Side-chain changes in a minibinder for a response regulator

The target is a response regulator from Phenylobacterium sp., or possibly one domain of it: MTPIDSLMLATHDAVRAASQAWFAGGTGKTPSPAPGAFQPLPGTQALRVLIVEDEAIVAMSLESLIEDFGFEVCAIASTGEQAVALAASLRPDLILMDVNLIGDMDGVEAARRARKVVDARIVFVTAYGGEMLERIRATVPDSLVVAKPVMGPALLEAIERTRPQ

The starting minibinder: MTKRERYLLRRLIKNEKILQIAADLISAMPDKGSEKFKSDVMYFFMLYGHFQELLRAYREARQ

Predicted structure:
């Protein structure tokens, strides 16, 4: 049994557990389709990325996508306050900012404050619904928004479109 | 082992650990009818899709 065969057996167990949990919920509704095409090695320079997300599974998903693009995750913040502090100390090139954060500071306010301490690109990640778009445009101009669940091609396109000229 | 093969193997190992953690979190959620639960399951299957694509790339790099 090769190391890769062992990994495949372990992922089979994880898939079975997640599938069992889904069907135990009894929703009858189908989830969104599987993610889009994988881009394992882009040919551009490595960006240093701060991920701001308080949901562990979403944060891990974003980290995996950023690594697929050949970028570096320099930190993961779970609150707006932590995001501003880490932006100041680590000075990332890009901030992936969840709009809905626990605590008193949401992602839009965190982004506004982070822009005062670091010149970073900002891509917001938000749940389907999009009602925050007007506030984002007014508060953090030149940012882009990607809907959850985050698809790799959509995220990469947003990152590329936020590049300064 | 080539540099690309090592990179892809490291990514596979990390993503398998993430899938285990995600499955455990999903299984432990108290409200399996909630929108949060549905979203977490969708993210799990996105992660699984990424693992499958990494695996395909790894197998191709070894040929």
């Amino acid at each position: 049994m090769t190391p890769i065969d062992s990994l495949m057996l372990a992922t089979h167990d994880a898939v079975r557990a997640a599938s069992q949990a889904w069907f135990a919920g009894g929703t009858g509704k189908t989830p969104s389709p599987a993610p889009g095409a994988f881009q394992p090695l882009p040919g551009t320079q490595a960006l240093r990325v701060l991920i701001v997300e308080d949901e562990a599974i979403v944060a891990m998903s974003l980290e995996s996508l950023i690594e697929d693009f050949g970028f570096e995750v320099c930190a993961i913040a779970s609150t707006g306050e932590q995001a501003v502090a880490l932006a100041a100390s680590l000075r990332p090139d890009l901030i992936l900012m969840d709009v809905n954060l626990i605590g008193d500071m949401d992602g839009v306010e965190a982004a506004r404050r982070a822009r005062k301490v670091v010149d970073a690109r900002i891509v917001f990640v938000t749940a389907y619904g999009g009602e925050m778009l007007e506030r984002i445009r007014a508060t953090v101009p030149d940012s882009l928004v990607v809907a959850k669940p985050v698809m790799g091609p959509a995220l990469l396109e947003a990152i590329e479109r936020t590049r300064p000229q | 082992m080539t540099k690309r093969e090592r990179y892809l193997l490291r990514r596979l190992i990390k993503n398998e650990k993430i899938l285990q953690i995600a499955a455990d979190l999903i299984s432990a959620m108290p409200d399996k009818g909630s929108e949060k639960f549905k979203s977490d399951v969708m993210y799990f299957f996105m992660l699984y899709g990424h693992f499958q694509e990494l695996l395909r790339a790894y197998r191709e790099a070894r040929q």

All structures and effects on binding described here come from computation, and none has been measured.

1. Q: Binder L25, in the first helix, rests against target I57. What does L25P do?
A: It is predicted to be deleterious relative to the parent, meaning the best design so far, which is replaced only when a mutant improves on it. The mutant cannot be placed reliably on the target, probably because proline disrupts the helix as well as removing leucine's nonpolar contact.

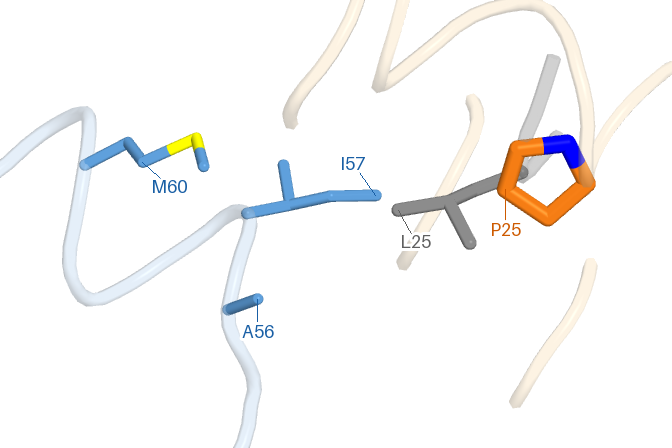
L25P beside target A56, I57 and M60, with the old side chain in gray, the new one in orange and target residues in blue. The close-ups each come from a single predicted structure, whose polar contacts are dashed; the text counts only contacts that most of the models share.

2. Q: Binder L12 only grazes target I4 and L7. How does L12R fare?
A: The change is computed to be unfavorable. No dependable model of the complex emerges, but a charged group may be poorly suited to these two nonpolar neighbors.

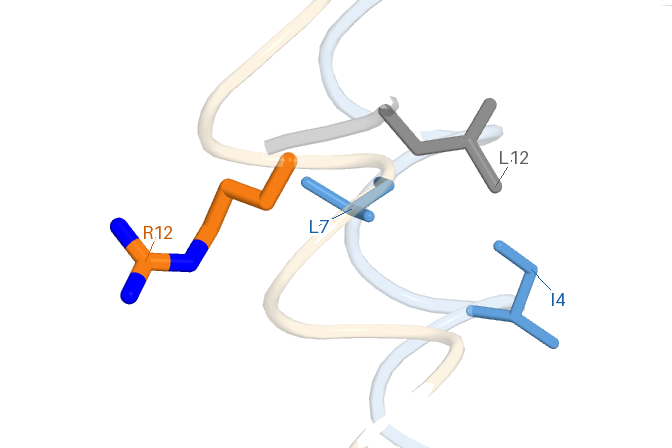
L12R, overlaid on the parent's pose, with target I4 and L7.

3. Q: Binder K32, in the loop between the helices, touches target A21. What follows from K32R?
A: The prediction is neutral, so the parent stays. Arginine keeps the contact, suggesting that either long, positive side chain serves. Elsewhere, binder E53 gains a hydrogen bond to the backbone of target G36, with no evident benefit.

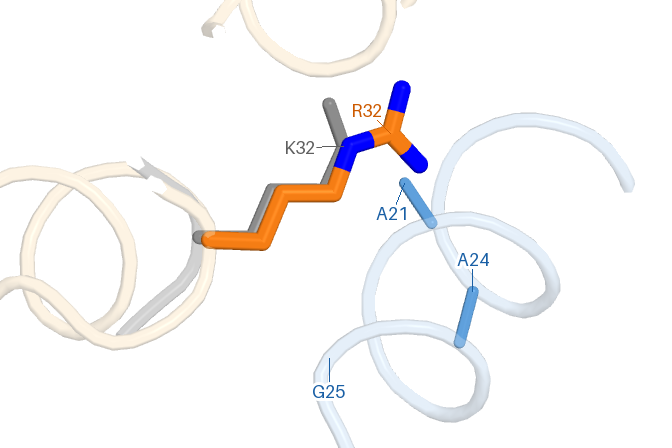
K32R near target A21, A24 and G25.

4. Q: Binder D40, in the second helix, lies against target I57 and near the like charge of target E55. What happens when D40K reverses its charge?
A: This mutant is predicted to be deleterious, and its position on the target is uncertain. Charge alone would argue for lysine, so the contacts do not explain the result.

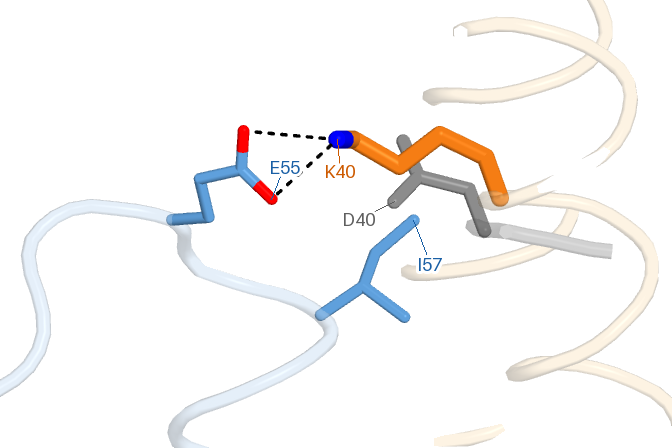
D40K with target E55 and I57.

5. Q: Binder F44 covers A14, V15 and A18 on a target helix. What is the effect of F44I?
A: It is computed to be unfavorable, with no reliable bound arrangement. The smaller, branched isoleucine probably cannot cover this nonpolar patch as the flat ring does.

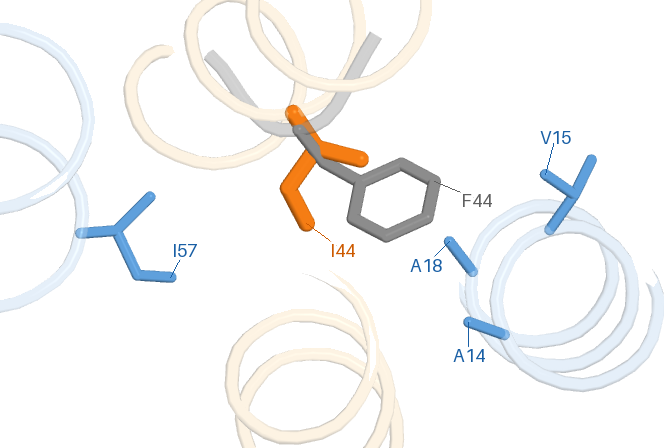
F44I, overlaid on the parent's pose, with target A14, V15, A18 and I57.

6. Q: Binder E16, in the first helix, meets target L7 and A10. What about E16S?
A: The change is predicted to be beneficial and joins the parent. Serine still touches target L7 and forms a hydrogen bond to target T11. A small hydroxyl group likely suits this uncharged surface better than a carboxylate.

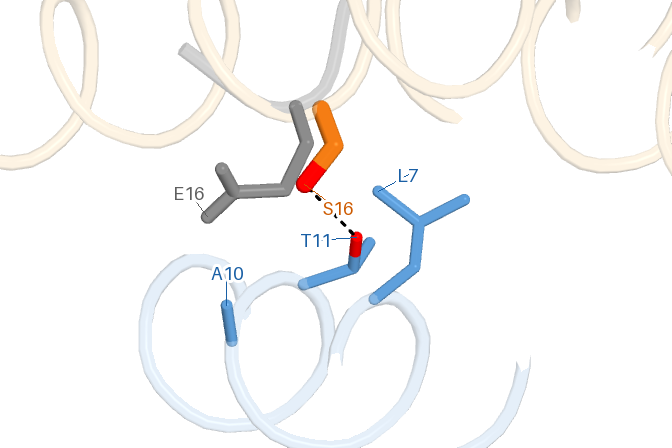
E16S beside target L7, A10 and T11.

7. Q: Binder I13 also contacts target L7. Does I13K make a difference?
A: It is predicted to be neutral and is not kept. Lysine maintains the contact, presumably through the hydrocarbon part of its side chain.

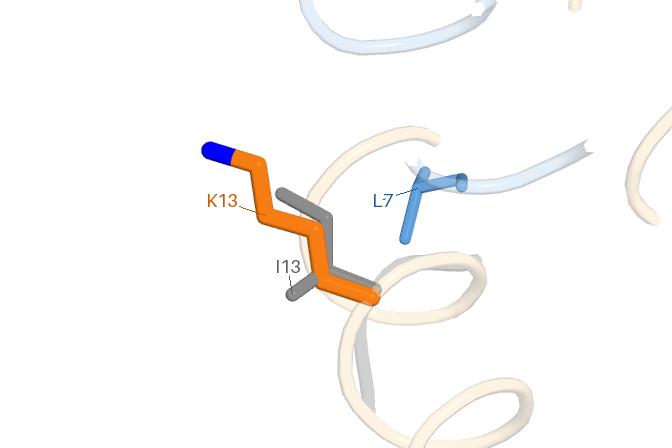
I13K next to target L7.

8. Q: Binder A22 sits against target I57. How does the bulkier A22I compare?
A: The computed effect is neutral, and alanine stays. Isoleucine touches the same residue, while other contacts shift: the binder gains some with target A18 and D68 and loses some with target M60, E63 and E67. These may cancel out.

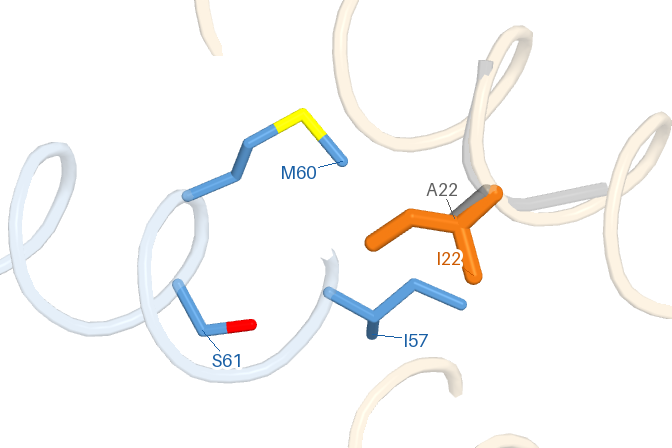
A22I with target I57, M60 and S61.

9. Q: Binder L19 makes only glancing contact with target T11 and A14. What comes of L19Q?
A: This mutant is predicted to be strongly deleterious. It has no trustworthy placement, and such light contacts hardly explain so large a loss. Leucine may support the binder's own fold or occupy a space too sheltered for a polar amide.

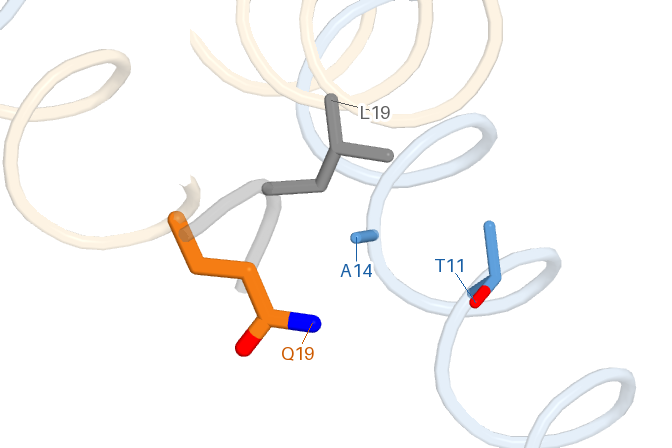
L19Q, overlaid on the parent's pose, with target T11 and A14.

10. Q: Binder K14 forms salt bridges with target E63 and E67. What does K14R do?
A: The swap is computed to be unfavorable. Arginine retains both bridges, and binder K36 gains one with target E55, so the contacts offer no clear reason.

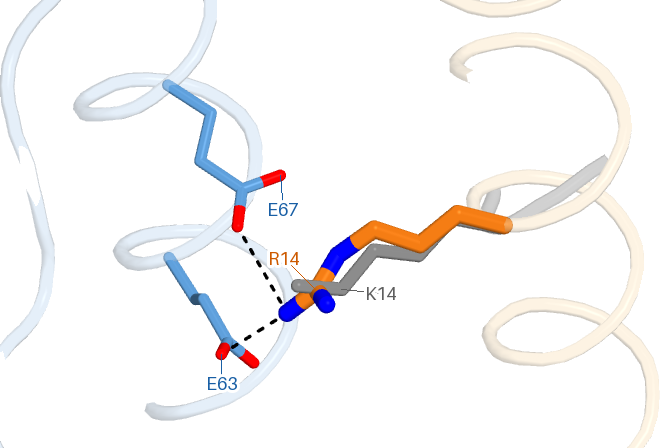
K14R facing target E63 and E67.

11. Q: Back at binder I13, which leans on target L7, how does I13E fare?
A: It is predicted to be neutral, leaving the parent unchanged. Glutamate still reaches that leucine, though binder F45 loses touch with target T30. Since either charge is tolerated, the side chain's tip probably points into solvent.

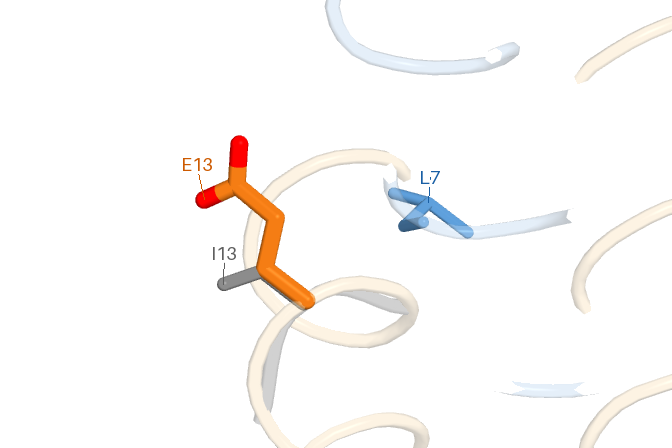
I13E next to target L7.

12. Q: The ring of binder F44 spans target A14, V15 and A18. What happens with F44M?
A: Methionine is predicted to be deleterious. It contacts target V15, A18 and S19 but gives up A14, and other contacts rearrange. Taken with F44I, this suggests that the patch favors the ring's shape as well as its nonpolar character.

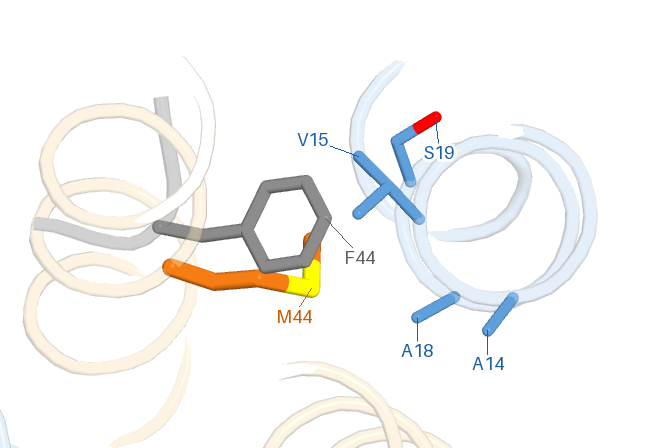
F44M with target A14, V15, A18 and S19.

13. Q: Binder A23 faces target A14. What is the result of A23L?
A: It is computed to be unfavorable. Leucine extends to target A17 and A18 as well, and the bridge from binder K36 to target E55 appears, but contacts with target L7, A21 and P31 disappear. The added bulk may nudge the binder out of position.

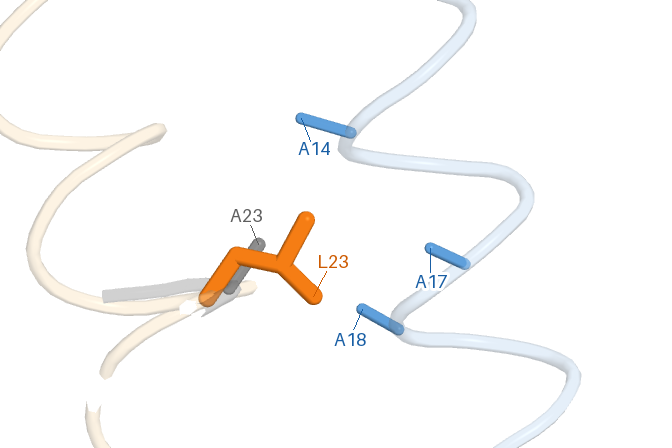
A23L beside target A14, A17 and A18.

14. Q: Binder H50, in the second helix, touches target L65. How does H50I compare?
A: The change is predicted to be strongly beneficial and is carried forward. Isoleucine contacts target S64 and L65, and binder M46 now reaches target S61 and L65, although binder R11 loses some packing against target D68. A nonpolar side chain probably seats the helix better around the target's leucine.

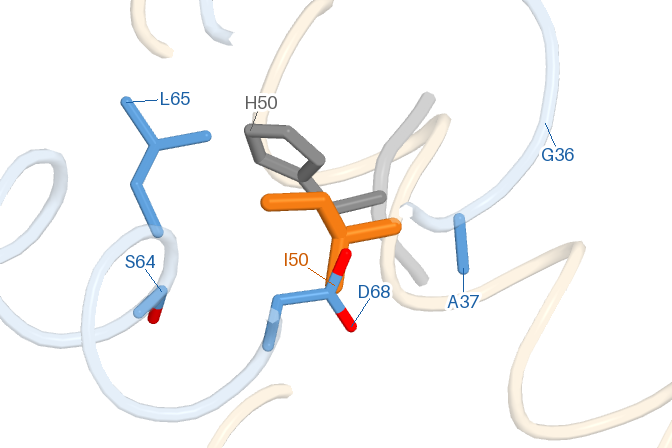
H50I among target G36, A37, S64, L65 and D68.

15. Q: Binder L47, a helical turn away, lies against target S61. What about L47F?
A: This one is computed to be highly unfavorable. The complex can no longer be modeled with confidence, perhaps because a rigid ring is too large for the space leucine fills.

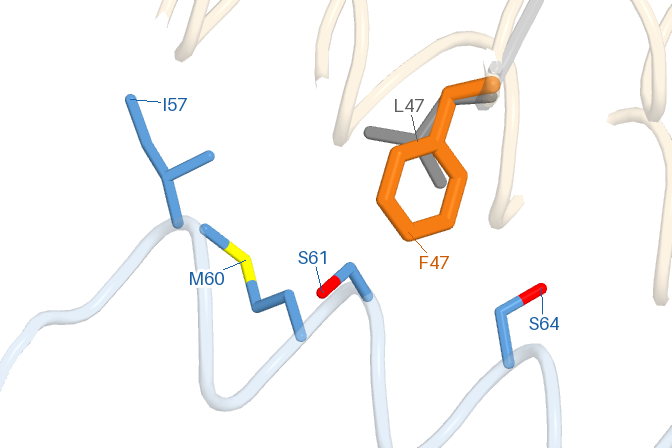
L47F with target I57, M60, S61 and S64.

16. Q: In the current parent, binder E53 contacts target G36 and A37. What does E53G do?
A: Removing the side chain is predicted to be beneficial, and the mutant becomes the parent. Glycine merely brushes target G36. It may relieve crowding or avoid holding a charge against the target's loop.

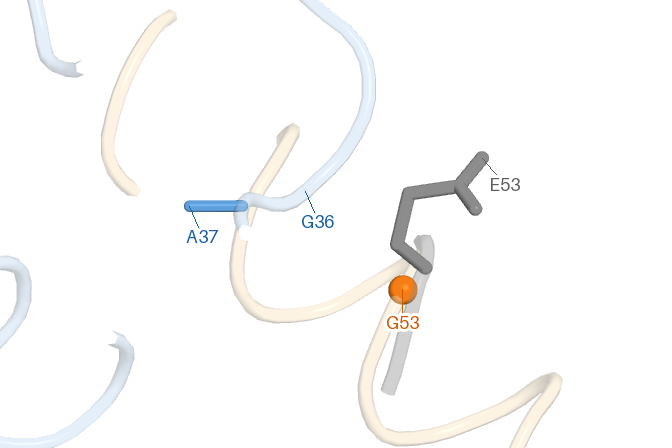
E53G near target G36 and A37.

17. Q: Binder I18, in the first helix, rests on target M60. What follows from I18H?
A: The predicted effect is neutral, so isoleucine remains. Histidine preserves the contact, which suggests some latitude in shape and polarity here.

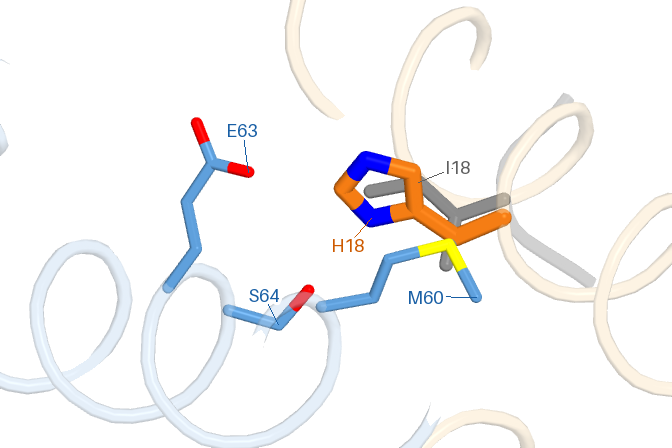
I18H beside target M60, E63 and S64.

The best design combines E16S, H50I and E53G. It is computed to be far more favorable than the start, with a confidently modeled interface.

Its sequence: MTKRERYLLRRLIKNSKILQIAADLISAMPDKGSEKFKSDVMYFFMLYGIFQGLLRAYREARQ

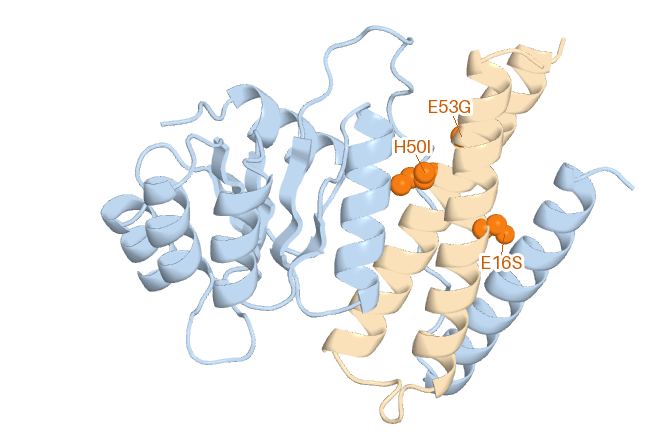
The final complex, with the target in pale blue, the binder in pale orange and the changes E16S, H50I and E53G as orange spheres.

What does this target want from a binder? The predictions favor a closely fitted nonpolar center. That means an aromatic ring at binder position 44 over target A14, V15 and A18, and an aliphatic side chain at binder position 50 against target L65. They also favor keeping the binder's leucines at 12, 19, 25 and 47, although each was compared with only one alternative.

Small residues are preferred at other binder positions: serine at 16 to hydrogen bond with target T11, alanine at 23 opposite target A14, and glycine at 53 beside target G36. In the final model, binder R11 and K14 supply positive charge to the target's acidic patch of E63, E67 and D68, with lysine preferred over arginine at 14. Binder positions 13, 18, 22 and 32 tolerate the changes tried.

On the binder, the predictions argue against proline in the helix at 25, extra bulk at 23 or 47, and polar or charged replacements at 12 and 19, even though those leucines scarcely reach the target. They also disfavor lysine in place of binder D40, despite the acidic target residue next to it.